The target is a bacterial alkaline-shock protein.

Target sequence: MIQARDLGRIEVSRHVVATIAGHAAAGCYGVVAMAARGLRDGLAERLHRDKLHRGVEVEVREDGIAVSLYVIVEYGTRVSEVAHNLSNAVRYSVERTLGLPVVEVNVNVQGIHISGGSGS

Starting minibinder sequence: SSESPDEEFNRRIIKFLKHHGAIIINNEMLELFKEFDKASPERKKELMPIIIKMMEEIWEAYNQ

Co-folded model of the target and the binder:
């Protein structure tokens, strides 16, 4: 523990950032779900609405906040477009809500969801 | 059956994801994605190998 006075503020800030970022990301077009951080090789598990923060990694730096997003993307969408739109939406939501600069956004695509065999 | 640059890129993205299990997209690659999406078909063909190489390098750095 670094400082008793600031301990609760620091930890709440990271959790709050992750919650805001998770909700913003989950609402973006082409994002099927947030995925649990750290699931490799296994099945990407979709996070329920009350656990979206677990799909977000937050790092507090001197010059601002870095976030890493773990997402499952919809098949048939353009991943490039989804990724940069997602990054913009998360940056906007976090900065507007908290007034903290977001200096880095990393997007980790953990899977592609294919909703069925309907072609075209 | 010719494939558009966008169709080719999506196919290579899916192949990458199946092979490595994840795609890690940092700030620099996000900017290249923005450029790719608005680029002409000819420019997309030029950018595609650059982006794929960067995806591989980033993945290797995070997992090696």
């Amino acid at each position: 523990m670094i400082q008793a006075r600031d301990l609760g503020r620091i930890e709440v800030s990271r959790h709050v950032v992750a919650t805001i970022a998770g909700h913003a990301a989950a609402g973006c077009y082409g994002v099927v779900a947030m995925a649990a951080r750290g699931l490799r090789d296994g099945l990407a598990e979709r996070l329920h609405r009350d656990k979206l923060h677990r799909g977000v990694e937050v790092e507090v730096r001197e010059d601002g906040i870095a976030v890493s997003l773990y997402v499952i993307v919809e098949y048939g969408t353009r991943v490039s477009e989804v990724a940069h739109n997602l990054s913009n939406a998360v940056r906007y939501s976090v900065e507007r809500t908290l007034g903290l600069p977001v200096v880095e956004v990393n997007v980790n695509v953990q899977g592609i969801h294919i909703s069925g065999g309907s072609g075209s | 059956s010719s494939e558009s640059p966008d169709e080719e890129f999506n196919r290579r993205i899916i192949k990458f994801l199946k092979h490595h299990g994840a795609i890690i997209i940092n700030n620099e690659m996000l900017e290249l994605f923005k450029e790719f999406d608005k680029a002409s078909p000819e420019r997309k063909k030029e950018l595609m190998p650059i982006i794929i190489k960067m995806m591989e390098e980033i993945w290797e750095a995070y997992n090696q």

All structures and outcomes described here are computed, and none rests on a measurement.

## Variant 1

In the starting design, which is the first template, the binder receives Ile23→Lys/Asn63→Tyr. Ile23, on the binder's strand, forms a backbone hydrogen bond with target Val109; Asn63, in helix 3, has no consistent contact. The pair is predicted to weaken binding greatly, and no reliable complex emerges. Lysine may support strand pairing less well than β-branched isoleucine, although neither substitution is tested alone.

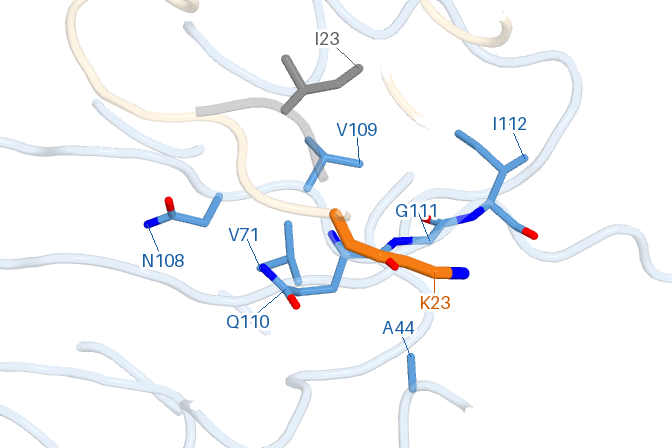
Ile23→Lys overlaid on the template's pose near target Val109, with the old side chain gray, the new one orange and target residues blue. In every panel, a dashed line is a polar contact in that particular model; the text follows the consensus of the predictions, so the two can differ.

## Variant 2

Asn27→Asp alters a helix 2 residue that hydrogen-bonds to the backbone of target Val103 and Val105 and rests against Glu104. The modelled interface deteriorates. Asp27 trades these contacts for a salt bridge with target Arg91, which apparently does not repay the loss.

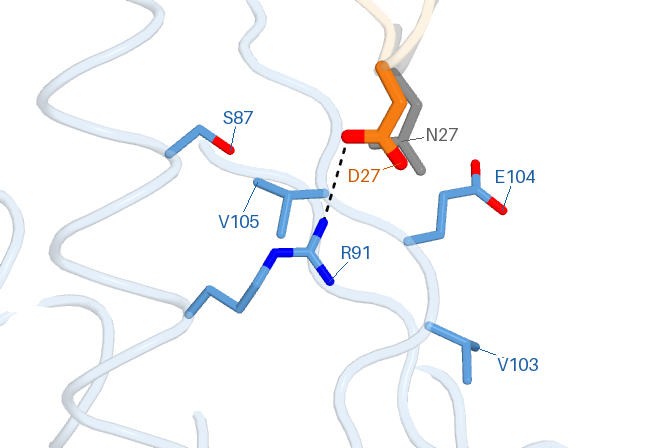
Asn27→Asp among target Arg91, Val103, Glu104 and Val105.

## Variant 3

Ile23→Val/Asn27→Asp repeats the change beside target Val103 to Val105 and shortens the strand residue paired with target Val109. This variant is predicted to bind better and becomes the template.

Val23 keeps the backbone pairing, while Asp27 reaches both target Arg91 and the Val105 backbone. In helix 1, Asp6, Asn10 and Ile14 gain contacts with target Arg78, Val79 and Ile112, respectively. Only valine distinguishes this sequence from variant 2, so here it may let the binder settle into a position that suits aspartate.

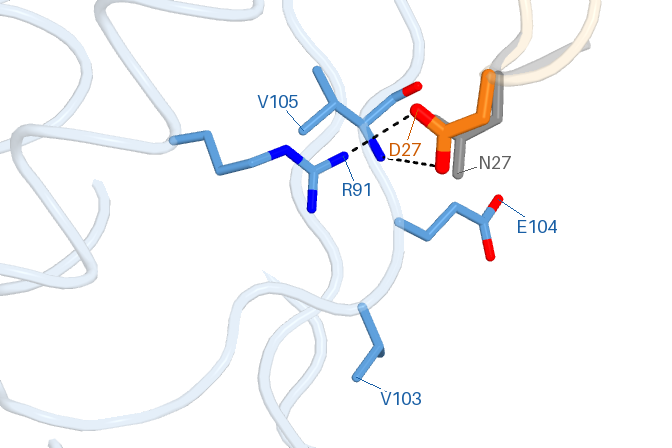
Asn27→Asp with target Arg91 and Val103 to Val105.

## Variant 4

Phe9→Asp/Tyr62→Ala removes two aromatic rings. Phe9, in helix 1, lies against target Ser80, whereas Tyr62, in helix 3, has no stable target contact in this template. Predicted binding is much weaker, and the binder cannot be placed with confidence. The rings may support the binder's own fold, which could matter more than their limited contact with the target.

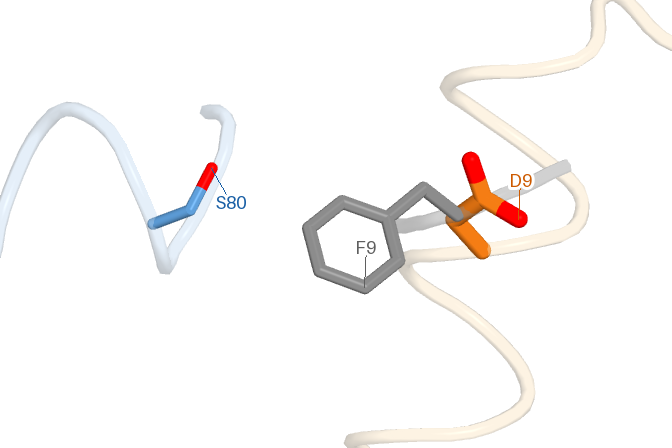
Phe9→Asp beside target Ser80.

## Variant 5

The substitutions are Val23→Pro/Asp37→Phe. Val23 pairs with target Val109, and Asp37, in helix 2, hydrogen-bonds to target Ser80, His84 and the Glu81 backbone. The combination is expected to hurt severely, leaving no dependable binding pose. Proline lacks the amide hydrogen used in strand pairing, and phenylalanine cannot replace aspartate's polar bonds; either could be responsible.

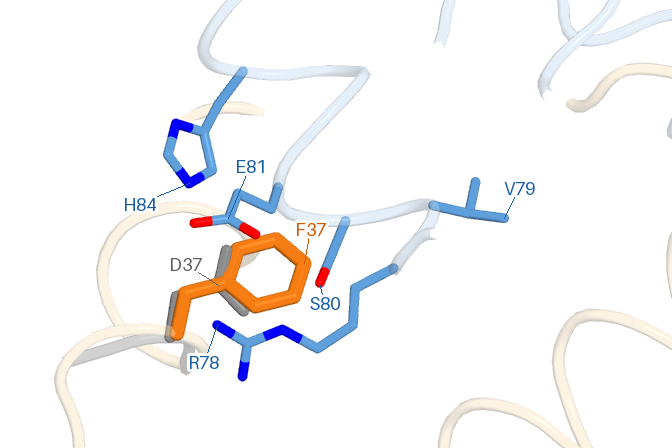
Asp37→Phe overlaid on the template's pose near target Ser80, Glu81 and His84.

## Variant 6

Ile24→Arg replaces a strand residue that leans on target Asn108. The modelled interface improves, and the substitution is carried forward. Arg24 hydrogen-bonds to target Asn108 and lies along Asn106, while binder Asp37 regains packing against target Ser80. A long side chain ending in hydrogen-bond donors probably suits these two amides better than a short hydrocarbon does.

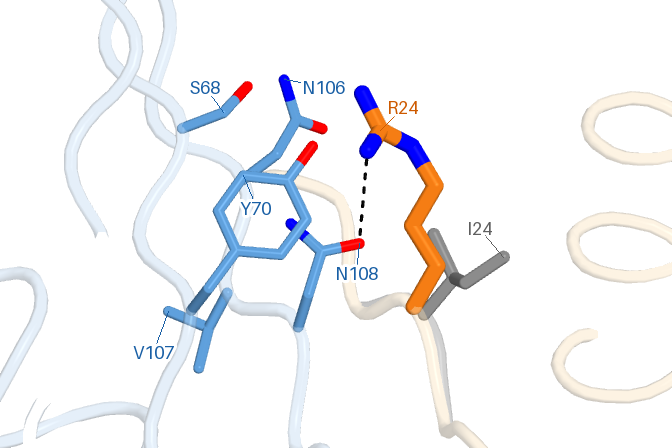
Ile24→Arg with target Tyr70, Asn106 and Asn108.

## Variant 7

Leu17→Ile/Ala22→Gly changes helix 1 and the loop after it. Leu17 covers target Val109 through Ile112, and Ala22 only grazes target Val109 and Gln110. Together the substitutions are predicted to strengthen binding, and both enter the template.

Ile17 retains target Val109, Gly111 and Ile112, while Gly22 stays peripheral. Binder Val23 now packs against target Val109, and Ile25 shifts its packing from target Val107 to Ala83, although helix 2 loses some contacts. Altered branching or a more flexible loop could drive this rearrangement; their contributions are not separated.

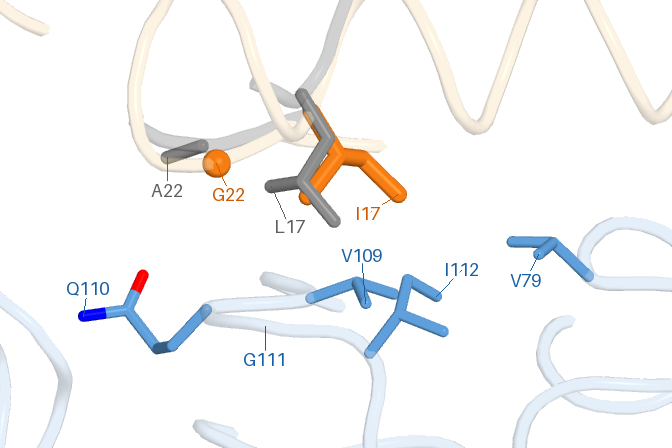
Leu17→Ile/Ala22→Gly near target Val79 and Val109 to Ile112.

## Variant 8

Phe33→Asn puts a small amide in helix 2 where the ring meets target Ser80. Predicted binding is essentially unchanged, and the template keeps phenylalanine. Asn33 still touches Ser80, suggesting that this contact does not require an aromatic ring.

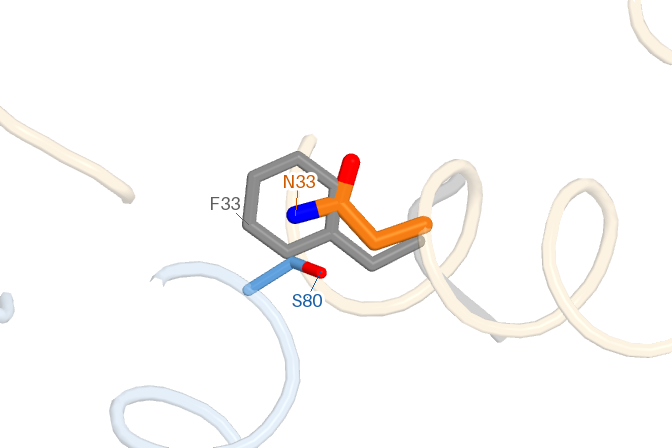
Phe33→Asn beside target Ser80.

## Variant 9

Phe9→Leu/Val23→Ile affects a residue that now only brushes target Ser80 and the strand partner of target Val109. The modelled interface neither improves nor deteriorates appreciably, so the template stands. Leu9 has no persistent contact, and Ile23 preserves both pairing and packing. Valine's advantage in variant 3 therefore seems to depend on context.

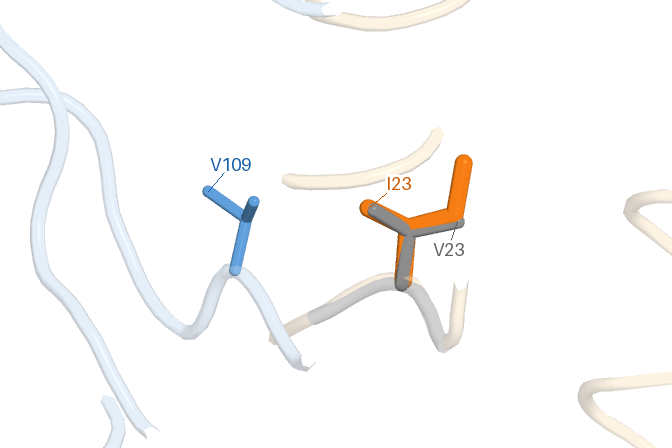
Val23→Ile opposite target Val109.

## Variant 10

Phe33→Leu exchanges the ring resting on target Ser80 for an aliphatic side chain. The variant is predicted to bind far worse. Leu33 still meets Ser80, and the contacts do not explain why leucine is costly where asparagine is tolerated.

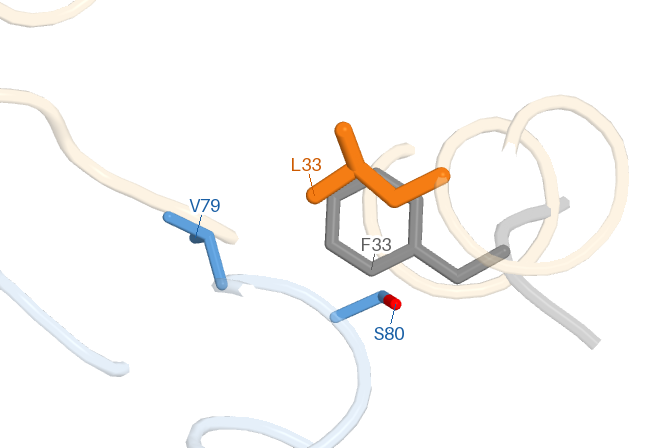
Phe33→Leu near target Val79 and Ser80.

## Variant 11

Asp27→Phe/Phe33→Tyr replaces the aspartate bonded to target Arg91 and the Val105 backbone, and adds a hydroxyl to the ring at target Ser80. The modelled interface deteriorates sharply. Phe27 lies over target Val103 to Val105 without either polar bond, while Tyr33 stays against Ser80. Losing those bonds is a plausible cause, but position 33 can also be sensitive.

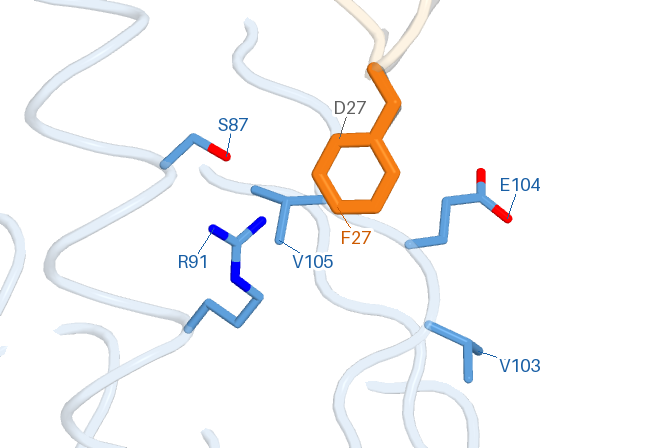
Asp27→Phe among target Ser87, Arg91 and Val103 to Val105.

## Variant 12

Gly21→Glu/Asn26→Phe alters the loops flanking the binder's strand. Gly21 lightly touches target Gln110, as Asn26 does target Val105 and Asn106. A large loss of binding is predicted.

Phe26 settles against target Asn106, and Glu21 skims target Arg40 and Gln110. Meanwhile binder Arg24 loses its packing with Asn106, and binder Tyr62 loses the contacts it makes with target Arg37 in the template. The new ring may displace Arg24, or the first loop may need glycine's flexibility.

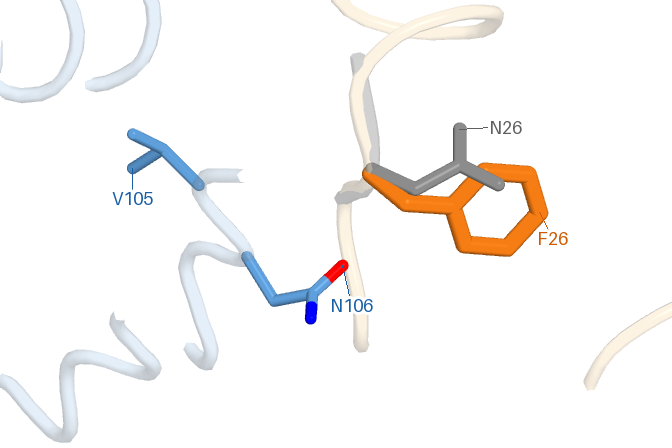
Asn26→Phe beside target Val105 and Asn106.

## Variant 13

Asn26→His/Leu30→Val changes the loop residue bordering target Val105 and Asn106, along with a helix 2 leucine seated on target Ala83 and His84. These substitutions are expected to hurt. His26 remains marginal, and Val30 reaches only His84. Valine's shorter reach and lower helix propensity may be the cause, though histidine could contribute.

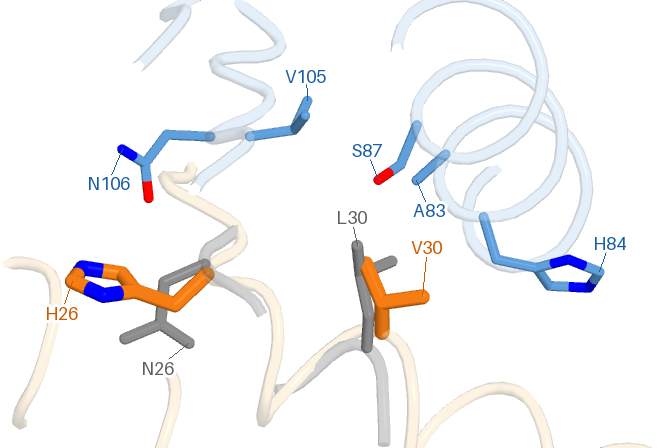
Asn26→His/Leu30→Val with target Ala83, His84, Val105 and Asn106.

## Variant 14

In Asn10→Lys/Leu30→Tyr, the outgoing asparagine bonds to the backbone of target Thr77 and Val79, and the leucine contacts target Ala83 and His84. The result is predicted to bind much worse.

Lys10 turns to target Tyr75, and Tyr30 lies against target Ser80 and His84. Binder Asp6 and Ile13 lose packing, and Asp27 loses its bond to target Val105. Such scattered changes suggest that the larger side chains shift both helices on the target.

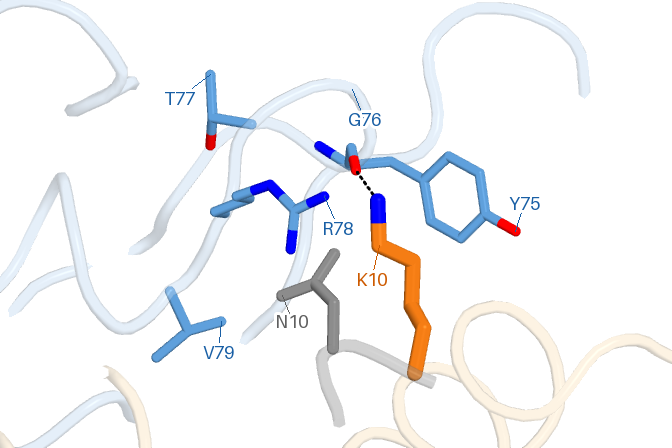
Asn10→Lys along target Tyr75 to Val79.

## Variant 15

Ile17→Lys/Tyr62→Trp involves two separate patches. Ile17 sits on target Val109, Gly111 and Ile112, while Tyr62 hydrogen-bonds to target Arg37 and Tyr70. Binding is predicted to weaken. Lys17 retains only Gly111, and Trp62 makes glancing contacts without the hydrogen bonds. A charge on a nonpolar patch and the missing hydroxyl are both likely costs.

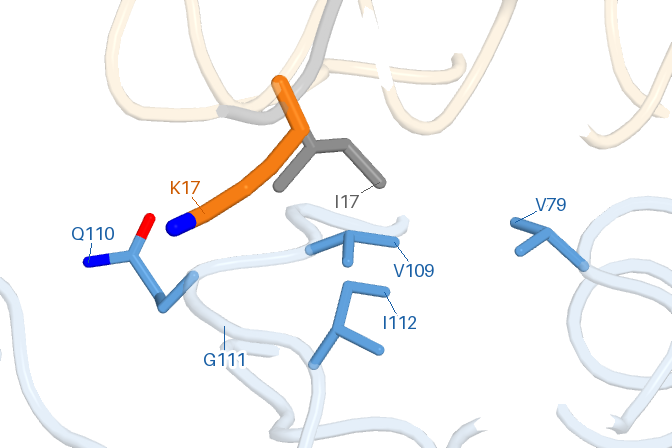
Ile17→Lys near target Val109, Gly111 and Ile112.

## Variant 16

Ile17→Met/Arg24→Val replaces the isoleucine on target Val109, Gly111 and Ile112 and the arginine spanning target Asn106 and Asn108. The modelled interface deteriorates greatly. Met17 keeps the patch and adds target Val79, but Val24 merely packs against Asn108, and binder Tyr62 loses its bond to target Arg37. The lost polar contacts seem the likelier cause.

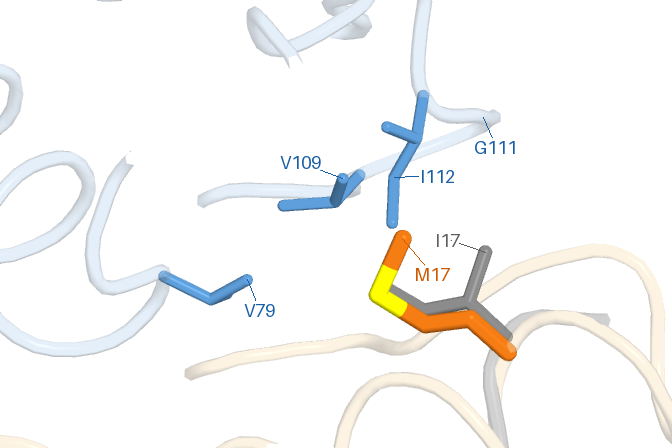
Ile17→Met with target Val79, Val109, Gly111 and Ile112.

## Variant 17

Asp6→Ala/Arg24→Ile exchanges two charged residues for nonpolar ones. Asp6 forms a salt bridge with target Arg78, and Arg24 engages target Asn106 and Asn108. The pair is expected to hurt badly. Ala6 scarcely reaches Arg78, and Ile24 touches Asn108 without a hydrogen bond. This agrees with the preference for arginine in variant 6, and the missing salt bridge may add to the loss.

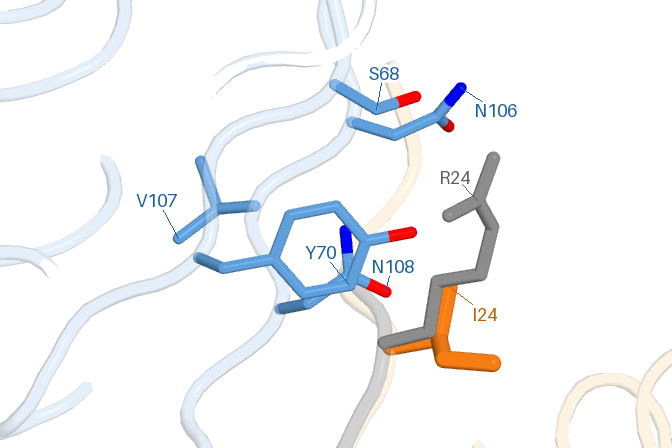
Arg24→Ile with target Tyr70, Asn106 and Asn108.

## Variant 18

Ile17→Leu/Arg24→Ala restores the starting residue over target Val109, Gly111 and Ile112 and truncates the side chain lying across target Asn106 and Asn108. Much weaker binding is predicted. Leu17 covers the same patch, whereas Ala24 makes only faint contact with target Val107 and Asn108. Removal of arginine, shared with variants 16 and 17, is the probable cause, though none of the three isolates it.

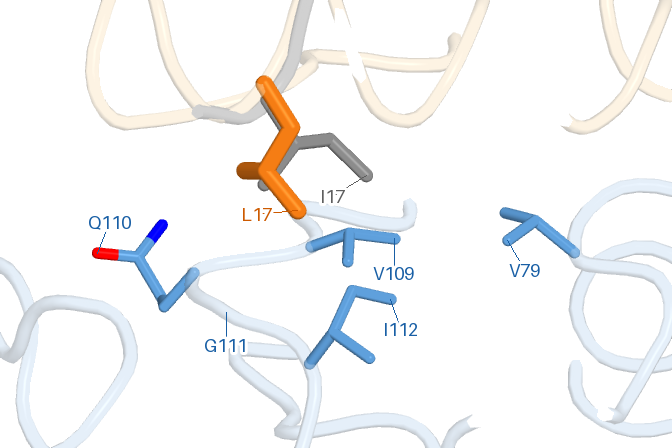
Ile17→Leu near target Val79 and Val109 to Ile112.

## Variant 19

Val23→Leu/Phe33→Gln changes the valine that pairs with and packs against target Val109, and the ring at target Ser80. The variant is predicted to bind worse. Leu23 keeps the backbone bond but loses the packing, Gln33 still meets Ser80, and binder Ile25 leaves target Ala83. The strand may prefer β-branching at position 23, although glutamine's share is unknown.

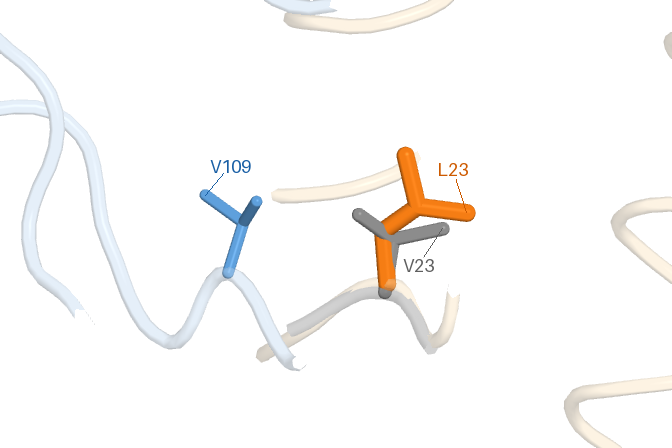
Val23→Leu opposite target Val109.

## Final design

The best design is variant 7, which carries Leu17→Ile/Ala22→Gly/Ile23→Val/Ile24→Arg/Asn27→Asp and is predicted to bind far better than the starting design.

Final sequence: SSESPDEEFNRRIIKFIKHHGGVRINDEMLELFKEFDKASPERKKELMPIIIKMMEEIWEAYNQ

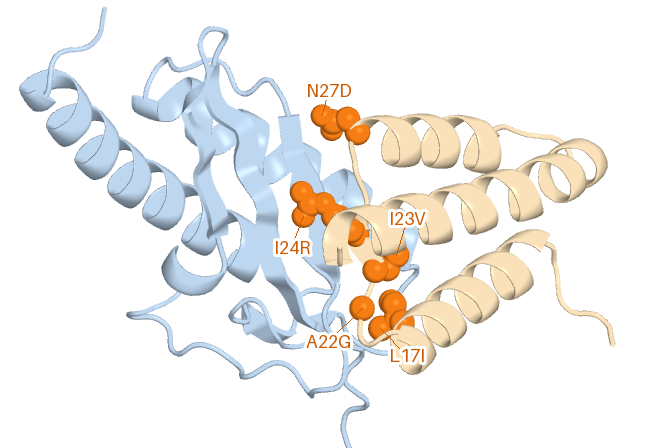
The final complex, with the target pale blue, the binder pale orange and side chains that differ from the start as orange spheres.

The predictions favor a binder strand paired with the backbone of target Val107 and Val109, through binder positions 25 and 23. Position 23 does best with β-branched valine or isoleucine. Between them, Arg24 is the best-supported side-chain choice, lying along target Asn106 and bonding to Asn108.

On one side, the favored helix 1 presents nonpolar residues at positions 13, 14 and 17 to target Tyr75, Val79, Val109 and Ile112, with Ile17 accompanied by Gly22 in the loop. Its Asn10 bonds to the target backbone, and Asp6 faces target Arg78. On the other side, helix 2 places Leu30 on target Ala83 and His84, and Asp27 by target Arg91, although aspartate brings a predicted gain only when introduced with Val23. Binder Tyr62 adds hydrogen bonds to target Arg37 and Tyr70.

The predictions disfavor lysine or proline at binder position 23, short nonpolar residues at 24, a charge at 17, bulkier residues at 10, 27 and 30, and leucine at 33. Most of these warnings come from paired substitutions and remain tentative for any single position. Overall, the modelled interface fares best when strand pairing and nonpolar packing stay intact and polar side chains reach their partners on the target.